The target is a bacterial group 1 glycosyl transferase.

Target sequence: MNGPQAIKVAALTGGKHVPSARFRVRQLIPALSSYGVEMHEFIPAISKYPPELKWLRPFWGTAALVGRFPAVLSTHRYDIVFLQRELISTFLTLEPLTKRPRVLDVDDAIFLHRDGRFAKRLAQLSDLVICGNDFLAEHFSQWNKNVTIIPTAIDTRRFTPRTQKSNTQDKLVIGWTGTSGNFKYLYQIEEALEKVIKTLPNVVFRVIADKEPKFRRMLKERLDFVQWSPETEVKSLQTMTVGIMPLADTEWERGKCSYKMLQYMACGIPVVVSPVGMNAQVLSLGKVGFAAKSLDEWVDALLTMLSAGDSEREKMGNTGRRVVEKHFSIDVIAPTLARVLRLVS

Starting binder sequence: SRRKLRVLIEAAAFLFDLADDDDDDDDIFFPAMTLVVVAFAFNNDDDDDDDILDRVVRDFLEYLVEDFKSNDNFSDDNIRRLESLVKDFLS

Computed backbone of the complex, before any changes:
Amino acid sequence: MNGPQAIKVAALTGGKHVPSARFRVRQLIPALSSYGVEMHEFIPAISKYPPELKWLRPFWGTAALVGRFPAVLSTHRYDIVFLQRELISTFLTLEPLTKRPRVLDVDDAIFLHRDGRFAKRLAQLSDLVICGNDFLAEHFSQWNKNVTIIPTAIDTRRFTPRTQKSNTQDKLVIGWTGTSGNFKYLYQIEEALEKVIKTLPNVVFRVIADKEPKFRRMLKERLDFVQWSPETEVKSLQTMTVGIMPLADTEWERGKCSYKMLQYMACGIPVVVSPVGMNAQVLSLGKVGFAAKSLDEWVDALLTMLSAGDSEREKMGNTGRRVVEKHFSIDVIAPTLARVLRLVS
Amino acid sequence: SRRKLRVLIEAAAFLFDLADDDDDDDDIFFPAMTLVVVAFAFNNDDDDDDDILDRVVRDFLEYLVEDFKSNDNFSDDNIRRLESLVKDFLS
Repeated sequence: MNGPQAIKVAALTGGKHVPSARFRVRQLIPALSSYGVEMHEFIPAISKYPPELKWLRPFWGTAALVGRFPAVLSTHRYDIVFLQRELISTFLTLEPLTKRPRVLDVDDAIFLHRDGRFAKRLAQLSDLVICGNDFLAEHFSQWNKNVTIIPTAIDTRRFTPRTQKSNTQDKLVIGWTGTSGNFKYLYQIEEALEKVIKTLPNVVFRVIADKEPKFRRMLKERLDFVQWSPETEVKSLQTMTVGIMPLADTEWERGKCSYKMLQYMACGIPVVVSPVGMNAQVLSLGKVGFAAKSLDEWVDALLTMLSAGDSEREKMGNTGRRVVEKHFSIDVIAPTLARVLRLVS
Repeated sequence: SRRKLRVLIEAAAFLFDLADDDDDDDDIFFPAMTLVVVAFAFNNDDDDDDDILDRVVRDFLEYLVEDFKSNDNFSDDNIRRLESLVKDFLS
């Protein structure tokens, strides 16, 4: 034998623009090749999500099955099948037709949808379940004895600290990045954000998102809306003073994998986060920022961070960058995933 | 073969007859539609996938029987009917 044989993996993901597909699979593919894992991504031809109009569901369901079927058959030409979540949202459908060994990868609390029967059955059909955090792993361990934790990776070669920092800043930037579906978390702390902005006249609130949020109290001249794009994303993050990740504290949020927090830290930006699920774990790895739960704690944490000297914030940012490089980079996660996949083969 | 195609069509028809509630029978709709899709693929002959398709269908039918046995909503008579159709396909 001339050394370990390359492993071919068929990865079935949620779609071209789906975050979990991008972060859990697509960004890792080049690095996995260096470890002898050739991963090929199969995306659905039509949305994996059912339409709002219920009378359209049988037509959509049929089209979704037909569109996915060729990829499912193609898995039989591979060594491993990697299912990044279920194929058709909240249903168990074509997964039993895929080749074994079958690996399920989950990065959200999908068992909360539709009483969780599809998630249970899918875990039972899998030869390995990879979970994005320990909350998810605890739940999926009820249904499969072979569960491992692999955090979501961040591309530390793309998300970097800015190369030049001003010794003097005219504005201090509280920044948030995300989709409009998560604006509810911003609205939950709107009163705290308003109090901070009123207390510190040189502070603006930056929102990087798909559309502009509609705050009740926020002064419009203090809102810096940035339309998200892949070309400007990193620069918009790099120029924040502090990155925030407010969350509610339900089982749904406990299943989240802290990607926003990791983005800020990779760019060398200190954070203020709700200490929910994985955010709390990441905070414990070093002095990278502050936790905040109540509105008063949000005000106190943000005022403390924004009133700190530039060198104190830079120290937290540098610590955050090191934490990400050591624990969450593609350079760390890809070889871990490759090893796990080789063991299941 | 034409016999295996007829068995798949009969299994799909059986499952559609079981699915009489429109909103909450997705546990039956998707397996039934999967059998229709597979039957259509069987009817399209002669490609590199014939051996794969046979294995895939066999594995799915065995899974479906086990899934029905684990679900309290299906009667023993319905499970036996499905088992009989699977046996016909495998013979």

All structures and outcomes here come from computational prediction rather than measurement, and may not reflect real binding.

## Round 1: Position 30

Under the F30→M variant, interaction with the target is predicted to be disfavoured. F30, on the binder's second helix, rests against the target's W60, G61, L65, I88, F91 and T93. With methionine, the binder has no reliable placement. A flexible chain probably fills this broad, mostly nonpolar patch less well than a rigid ring. The starting design remains the template.

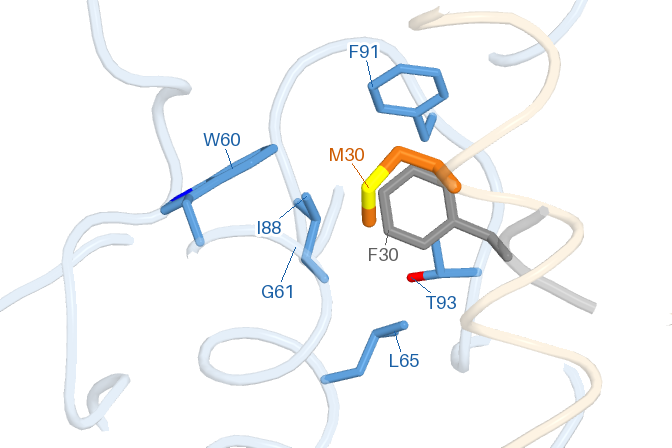
F30→M beside target W60, L65, I88 and F91, with the old side chain gray, the new one orange and target residues blue. The close-ups each come from a single predicted structure, whose polar contacts are dashed; the text follows the consensus of the predictions, so the two can differ.

## Round 2: Positions 30, 34, 52 and 71

In the F30→V + T34→V + I52→L + N71→D variant, predicted recognition of the target is about equal to the template's. V30 keeps only the target's F91 and T93, while V34 adds L65 and T93 to threonine's contact with L94. L52 still meets the target's H76, and D71 forms a salt bridge with its R117. Gains may offset the loss at 30. The template stays.

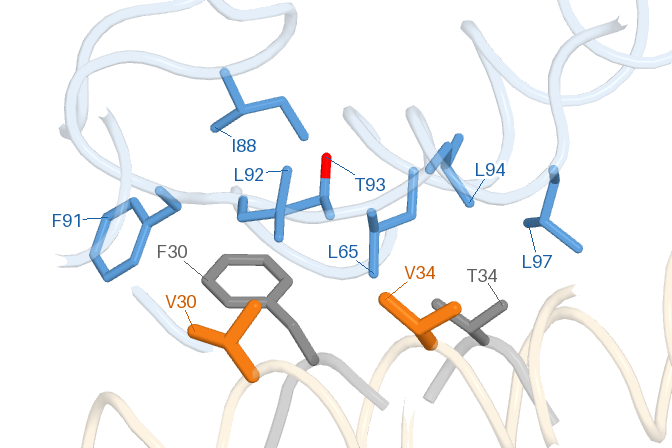
F30→V + T34→V near target L65, F91, T93 and L94.

## Round 3: Positions 23, 34, 38 and 67

According to the prediction, D23→N + T34→V + V38→A + D67→E makes the binder much worse at holding the target. No dependable complex emerges. Loop residue D23 has no lasting contact in the template, but V38 leans on the target's F69 and D67 pairs with its R117 and R121. Shortening 38 or lengthening 67 could disturb these contacts, though no single cause is isolated.

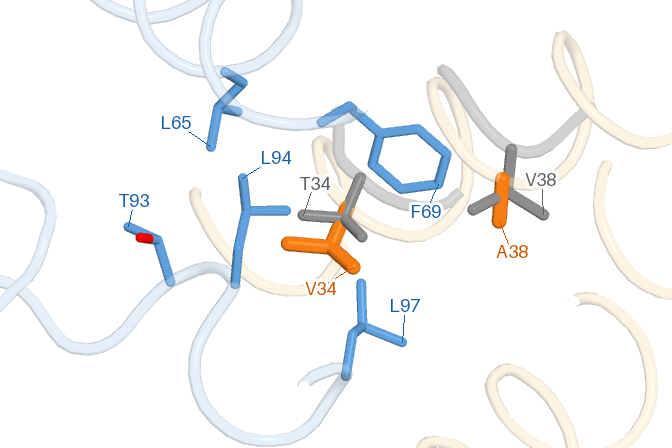
T34→V + V38→A near target L65, F69 and L94.

## Round 4: Positions 29, 30, 37 and 71

With F29→E + F30→I + V37→I + N71→D, predicted binding suffers. The binder's position becomes uncertain, so new contacts cannot be read. In the template, F29 covers the target's P58, V37 meets F69 and N71 lies against R117. Placing a charge by that proline while removing the neighbouring ring at 30 may cost too much nonpolar contact.

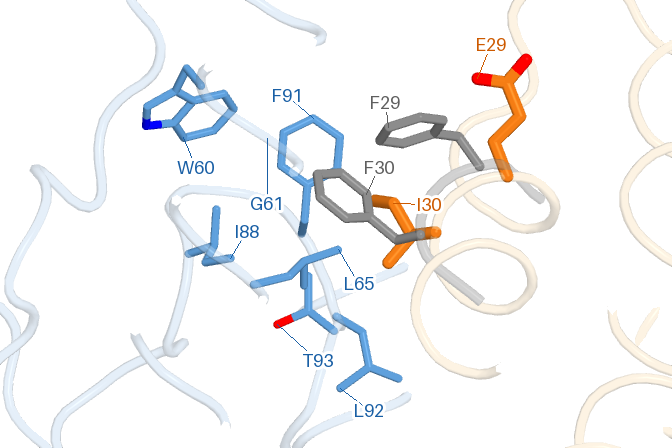
F29→E + F30→I near target W60, L65, I88 and F91.

## Round 5: Positions 26, 30, 48 and 60

If D26→A + F30→D + D48→T + F60→L is made, the binder is expected to bind much worse. The model cannot place it with confidence. Alanine cannot keep D26's salt bridge to the target's R57, and position 60, on the third helix, loses the ring that lies on the target's P96 and L97. Loop residue D48 has no regular partner. Burying aspartate in F30's nonpolar site is a likely liability.

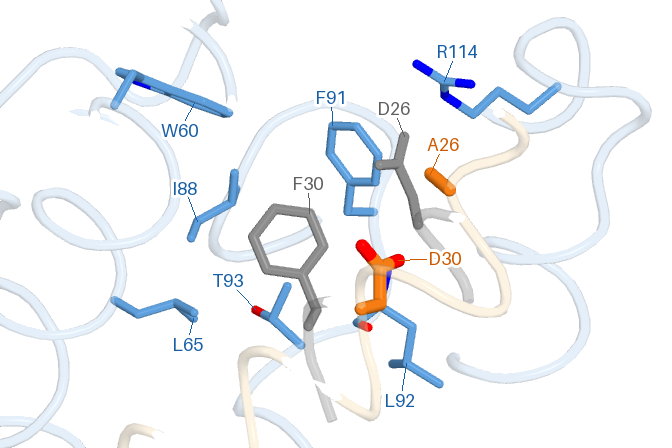
D26→A + F30→D near target L65, I88, F91 and R114.

## Round 6: Position 60

Under the F60→Y variant, predicted interaction with the target is strongly favoured. Tyrosine lies on the target's P96 and L97, just as phenylalanine does, so the contacts do not explain the gain. It keeps a flat face suited to stacking on proline, and its hydroxyl may suit a partly exposed edge. This variant becomes the template.

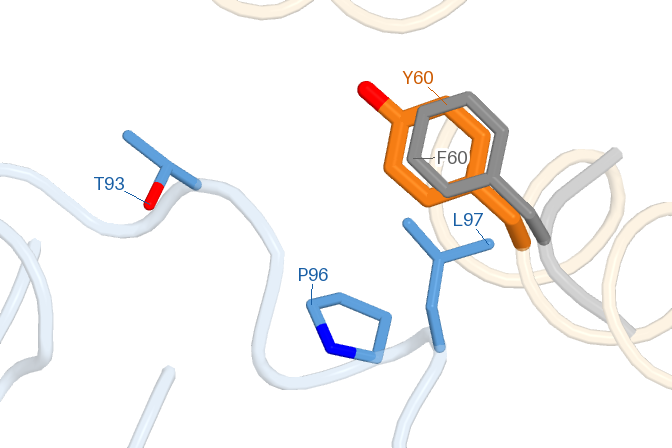
F60→Y beside target T93, P96 and L97.

## Round 7: Positions 27, 60, 67 and 70

In the D27→G + Y60→L + D67→Q + S70→D variant, predicted recognition is far poorer than in the template. No clear binding arrangement remains. In the template, D27 pairs with the target's R114, D67 pairs with R117 and R121, and S70 hydrogen-bonds to R117. Neutralising 27 and 67 while losing the ring at 60 plausibly weakens both helices' hold.

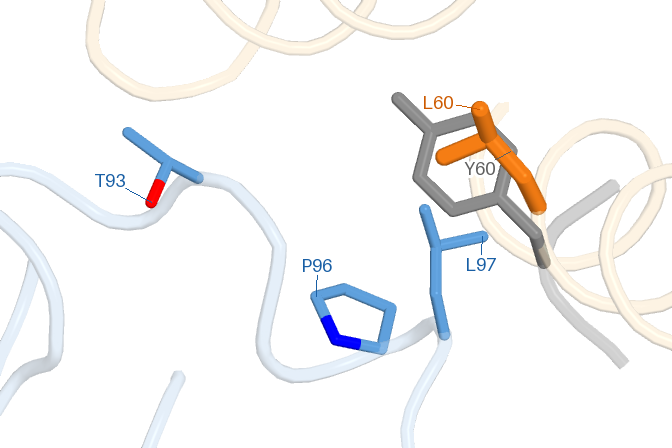
Y60→L beside target T93, P96 and L97.

## Round 8: Positions 29, 34, 56 and 59

According to the prediction, F29→R + T34→F + V56→T + D59→E leaves the binder much worse at holding the target. Its placement is unresolved. In the template, F29 meets the target's P58 and G61, T34 meets L94, V56 meets H76 and L97, and D59 only grazes P96. Phenylalanine may crowd site 34, while arginine and threonine bring polarity to nonpolar contacts.

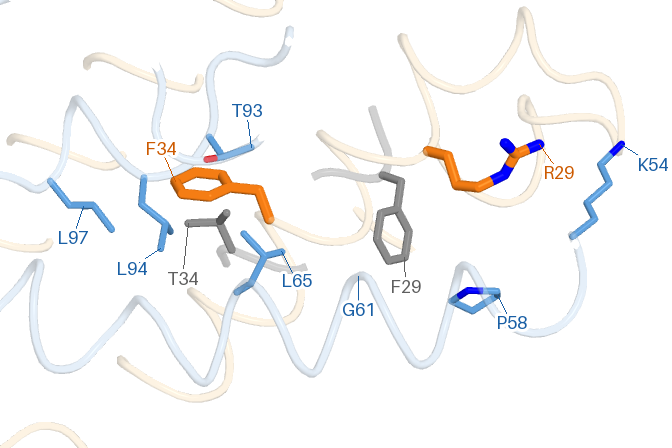
F29→R + T34→F near target P58, G61, L65 and L94.

## Round 9: Position 60

With Y60→I, predicted binding suffers badly. This substitution alone leaves the complex without a trustworthy structure. Isoleucine is hydrophobic, but its branched shape probably cannot cover the target's P96 and L97 as a flat ring does. That reading also fits the leucine variants of rounds 5 and 7.

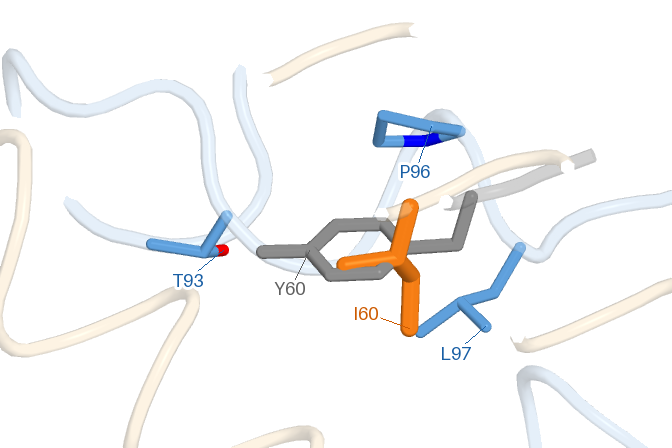
Y60→I, laid onto the template's pose, beside target T93, P96 and L97.

## Round 10: Positions 26, 30, 53 and 67

If D26→M + F30→Y + L53→F + D67→Q is made, the binder is expected to bind far worse. Its position is again uncertain. D26 sits against the target's F91 in the template, and L53 just brushes F69 and L73. Glutamine gives up D67's salt bridges, and a hydroxyl at 30 may be hard to bury, but the larger residues at 26 and 53 could also contribute.

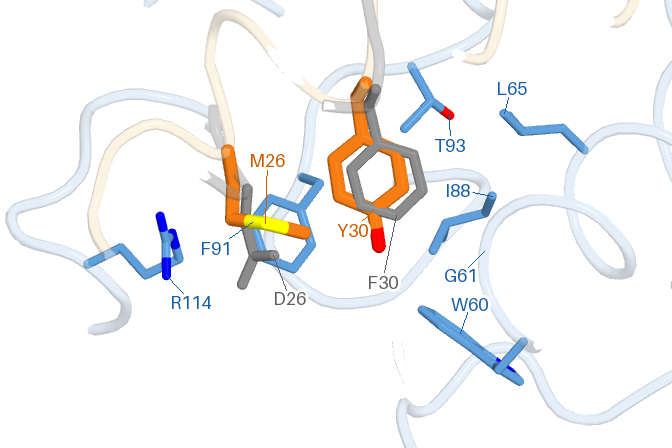
D26→M + F30→Y near target L65, I88, F91 and R114.

## Round 11: Positions 29, 37, 41 and 67

Under the F29→M + V37→A + A41→D + D67→E variant, predicted interaction is strongly disfavoured. M29 lets go of the target's P58 and G61, and A37 trades F69 for L65 and V66. D41 puts a charge against the target's F69, probably a poor match for that ring. E67 keeps the salt bridge to R121 but loses R117. Nearby, the binder's F30 slips off the target's W60 and G61.

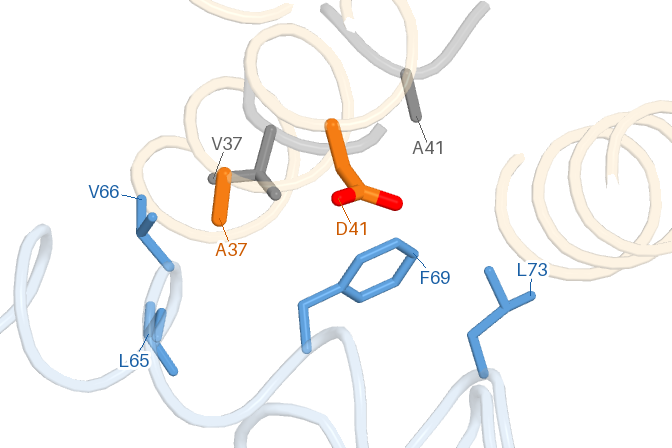
V37→A + A41→D near target L65, V66, F69 and L73.

## Round 12: Positions 26, 37, 52 and 63

In the D26→P + V37→I + I52→F + Y63→W variant, predicted recognition improves over the template. I37 keeps the target's F69 and also reaches L65 and V66. P26 and F52 retain their target partners, F91 and H76, while W63 holds L92 and P96 but loses L125. The binder's D27 gains a salt bridge to R121, and its L53 settles against L73. Fuller nonpolar packing may explain the gain, and all the substitutions enter the template together.

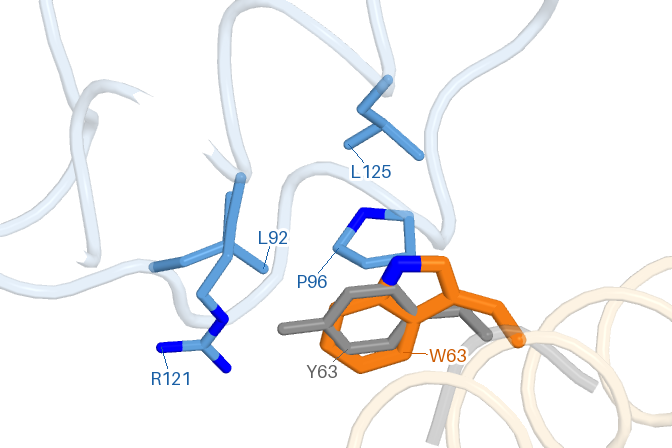
Y63→W beside target L92, P96, R121 and L125.

## Round 13: Position 67

According to the prediction, D67→P makes the binder worse at holding the target. Proline still touches the target's R121 and makes a backbone hydrogen bond to it, but the salt bridges to R117 and R121 disappear. The binder's S70 gains a hydrogen bond to R121, while D27 loses its bridge there. Lost charge pairing is a likely cause, and proline may also strain the helix.

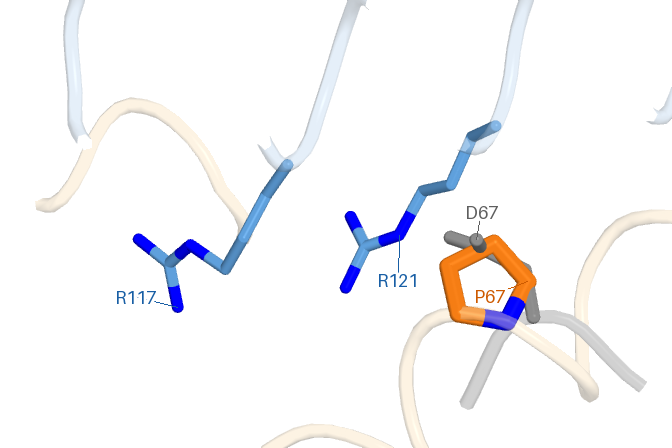
D67→P beside target R117 and R121.

## Round 14: Position 33

With M33→K, predicted binding is essentially unaffected. Methionine rests on the target's T62 and L65. Lysine keeps L65 and hydrogen-bonds to T62 and the backbone of P58, as suits a nonpolar stem with a polar tip. These bonds may be balanced by losses nearby, where the binder's F29 leaves P58 and F30 leaves G61. The template keeps M33.

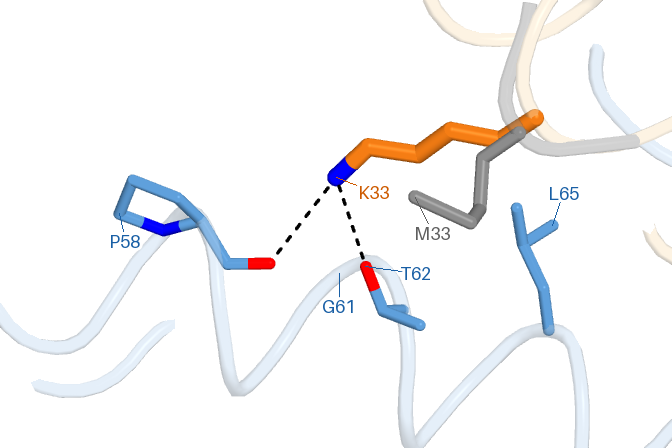
M33→K beside target P58, G61, T62 and L65.

## Round 15: Positions 37, 41, 60 and 63

If I37→M + A41→E + Y60→A + W63→I is made, the binder is expected to bind much worse. M37 keeps isoleucine's partners, while E41 brings a charge against the target's F69 and L73. A60 still touches the target's P96 and L97, and I63 keeps P96 but swaps L92 for L125. Similar partners can hide a poorer fit: the lost rings and the new charge probably both matter.

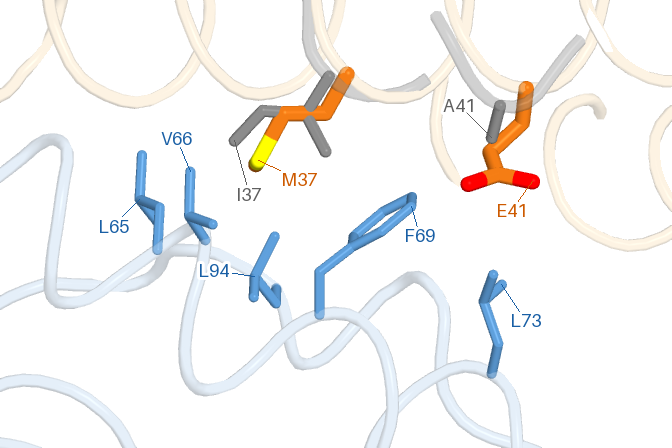
I37→M + A41→E near target L65, V66, F69 and L73.

## Round 16: Positions 31, 34, 47 and 66

Under the P31→T + T34→V + D47→G + E66→R variant, predicted interaction is favoured. Valine replaces threonine's hydroxyl with a methyl group and adds the target's L65 and T93 to the existing L94 contact, as in round 2. Positions 31, 47 and 66 make no lasting target contact before or after. The packing at 34 is a tempting explanation, but removing a helical proline or changing surface charge could also help. This variant becomes the template.

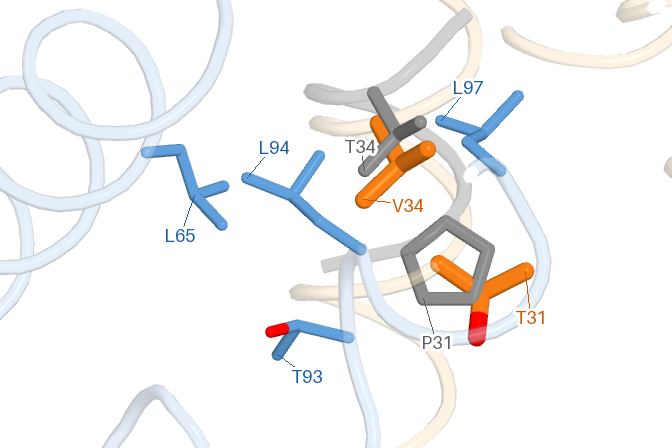
P31→T + T34→V near target L65, T93, L94 and L97.

## Round 17: Positions 24, 30, 56 and 71

In the D24→G + F30→I + V56→I + N71→D variant, predicted recognition roughly matches the template's. I30 keeps the target's F91 and T93 but loses G61 and L65. I56 retains H76 and L97, and loop position 24 stays clear of the target. D71 turns a glancing contact with the target's R117 into a salt bridge, perhaps compensating for the lost packing, as in round 2. The template stays.

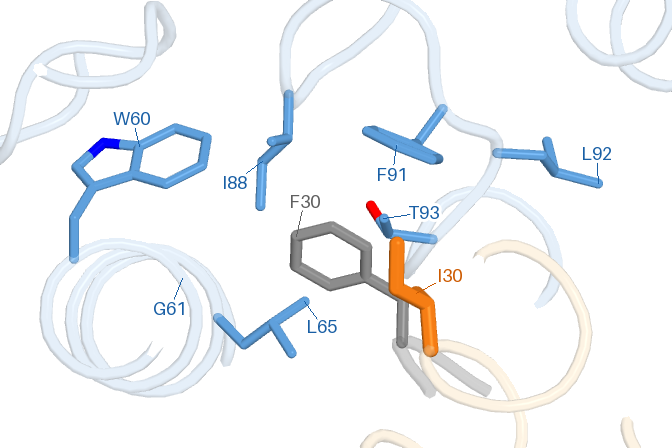
F30→I near target G61, L65, F91 and T93.

## What the predictions favour

The best design is that of round 16, which is predicted to bind far better than the start and has a confidently modelled interface. It carries D26→P + P31→T + T34→V + V37→I + D47→G + I52→F + F60→Y + Y63→W + E66→R.

Final binder sequence: SRRKLRVLIEAAAFLFDLADDDDDDPDIFFTAMVLVIVAFAFNNDDGDDDDFLDRVVRDYLEWLVRDFKSNDNFSDDNIRRLESLVKDFLS

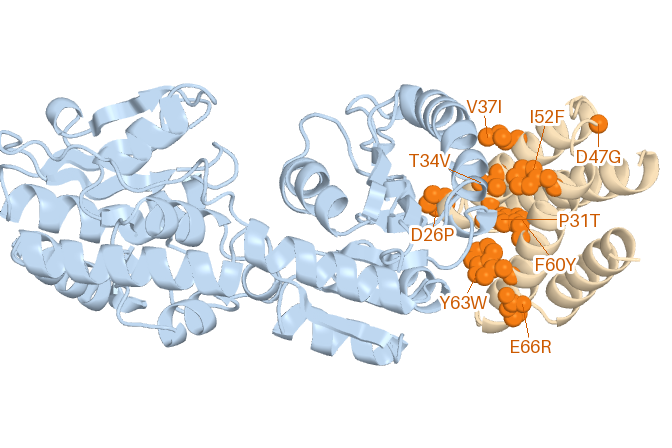
The final complex, with the target pale blue, the binder pale orange and side chains that differ from the start as orange spheres.

The predictions favour a largely nonpolar face built from the binder's second and third helices. On the second, F30 covers the target's G61, L65, F91 and T93. Smaller branched residues at 30 break even only alongside other changes that include V34 or D71. Compact nonpolar side chains at 34, 37, 38 and 41 suit the surface around the target's L65, F69 and L94, while position 33 accepts methionine or lysine.

On the third helix, the clearest preference is for tyrosine at 60, over the target's P96 and L97. F52 and V56 meet the target's H76, and W63 lies on L92, P96 and L125, though their individual contributions are not isolated. Aspartates at 27 and 67 complement the target's R114 and R121.

The predictions argue against isoleucine at 60, methionine at 30 and proline at 67, each unfavourable on its own. With less certainty, because they appear only in combinations, they also discourage other nonaromatic residues at 60, acids at 30 or 41, charges at 29 and a bulky ring at 34.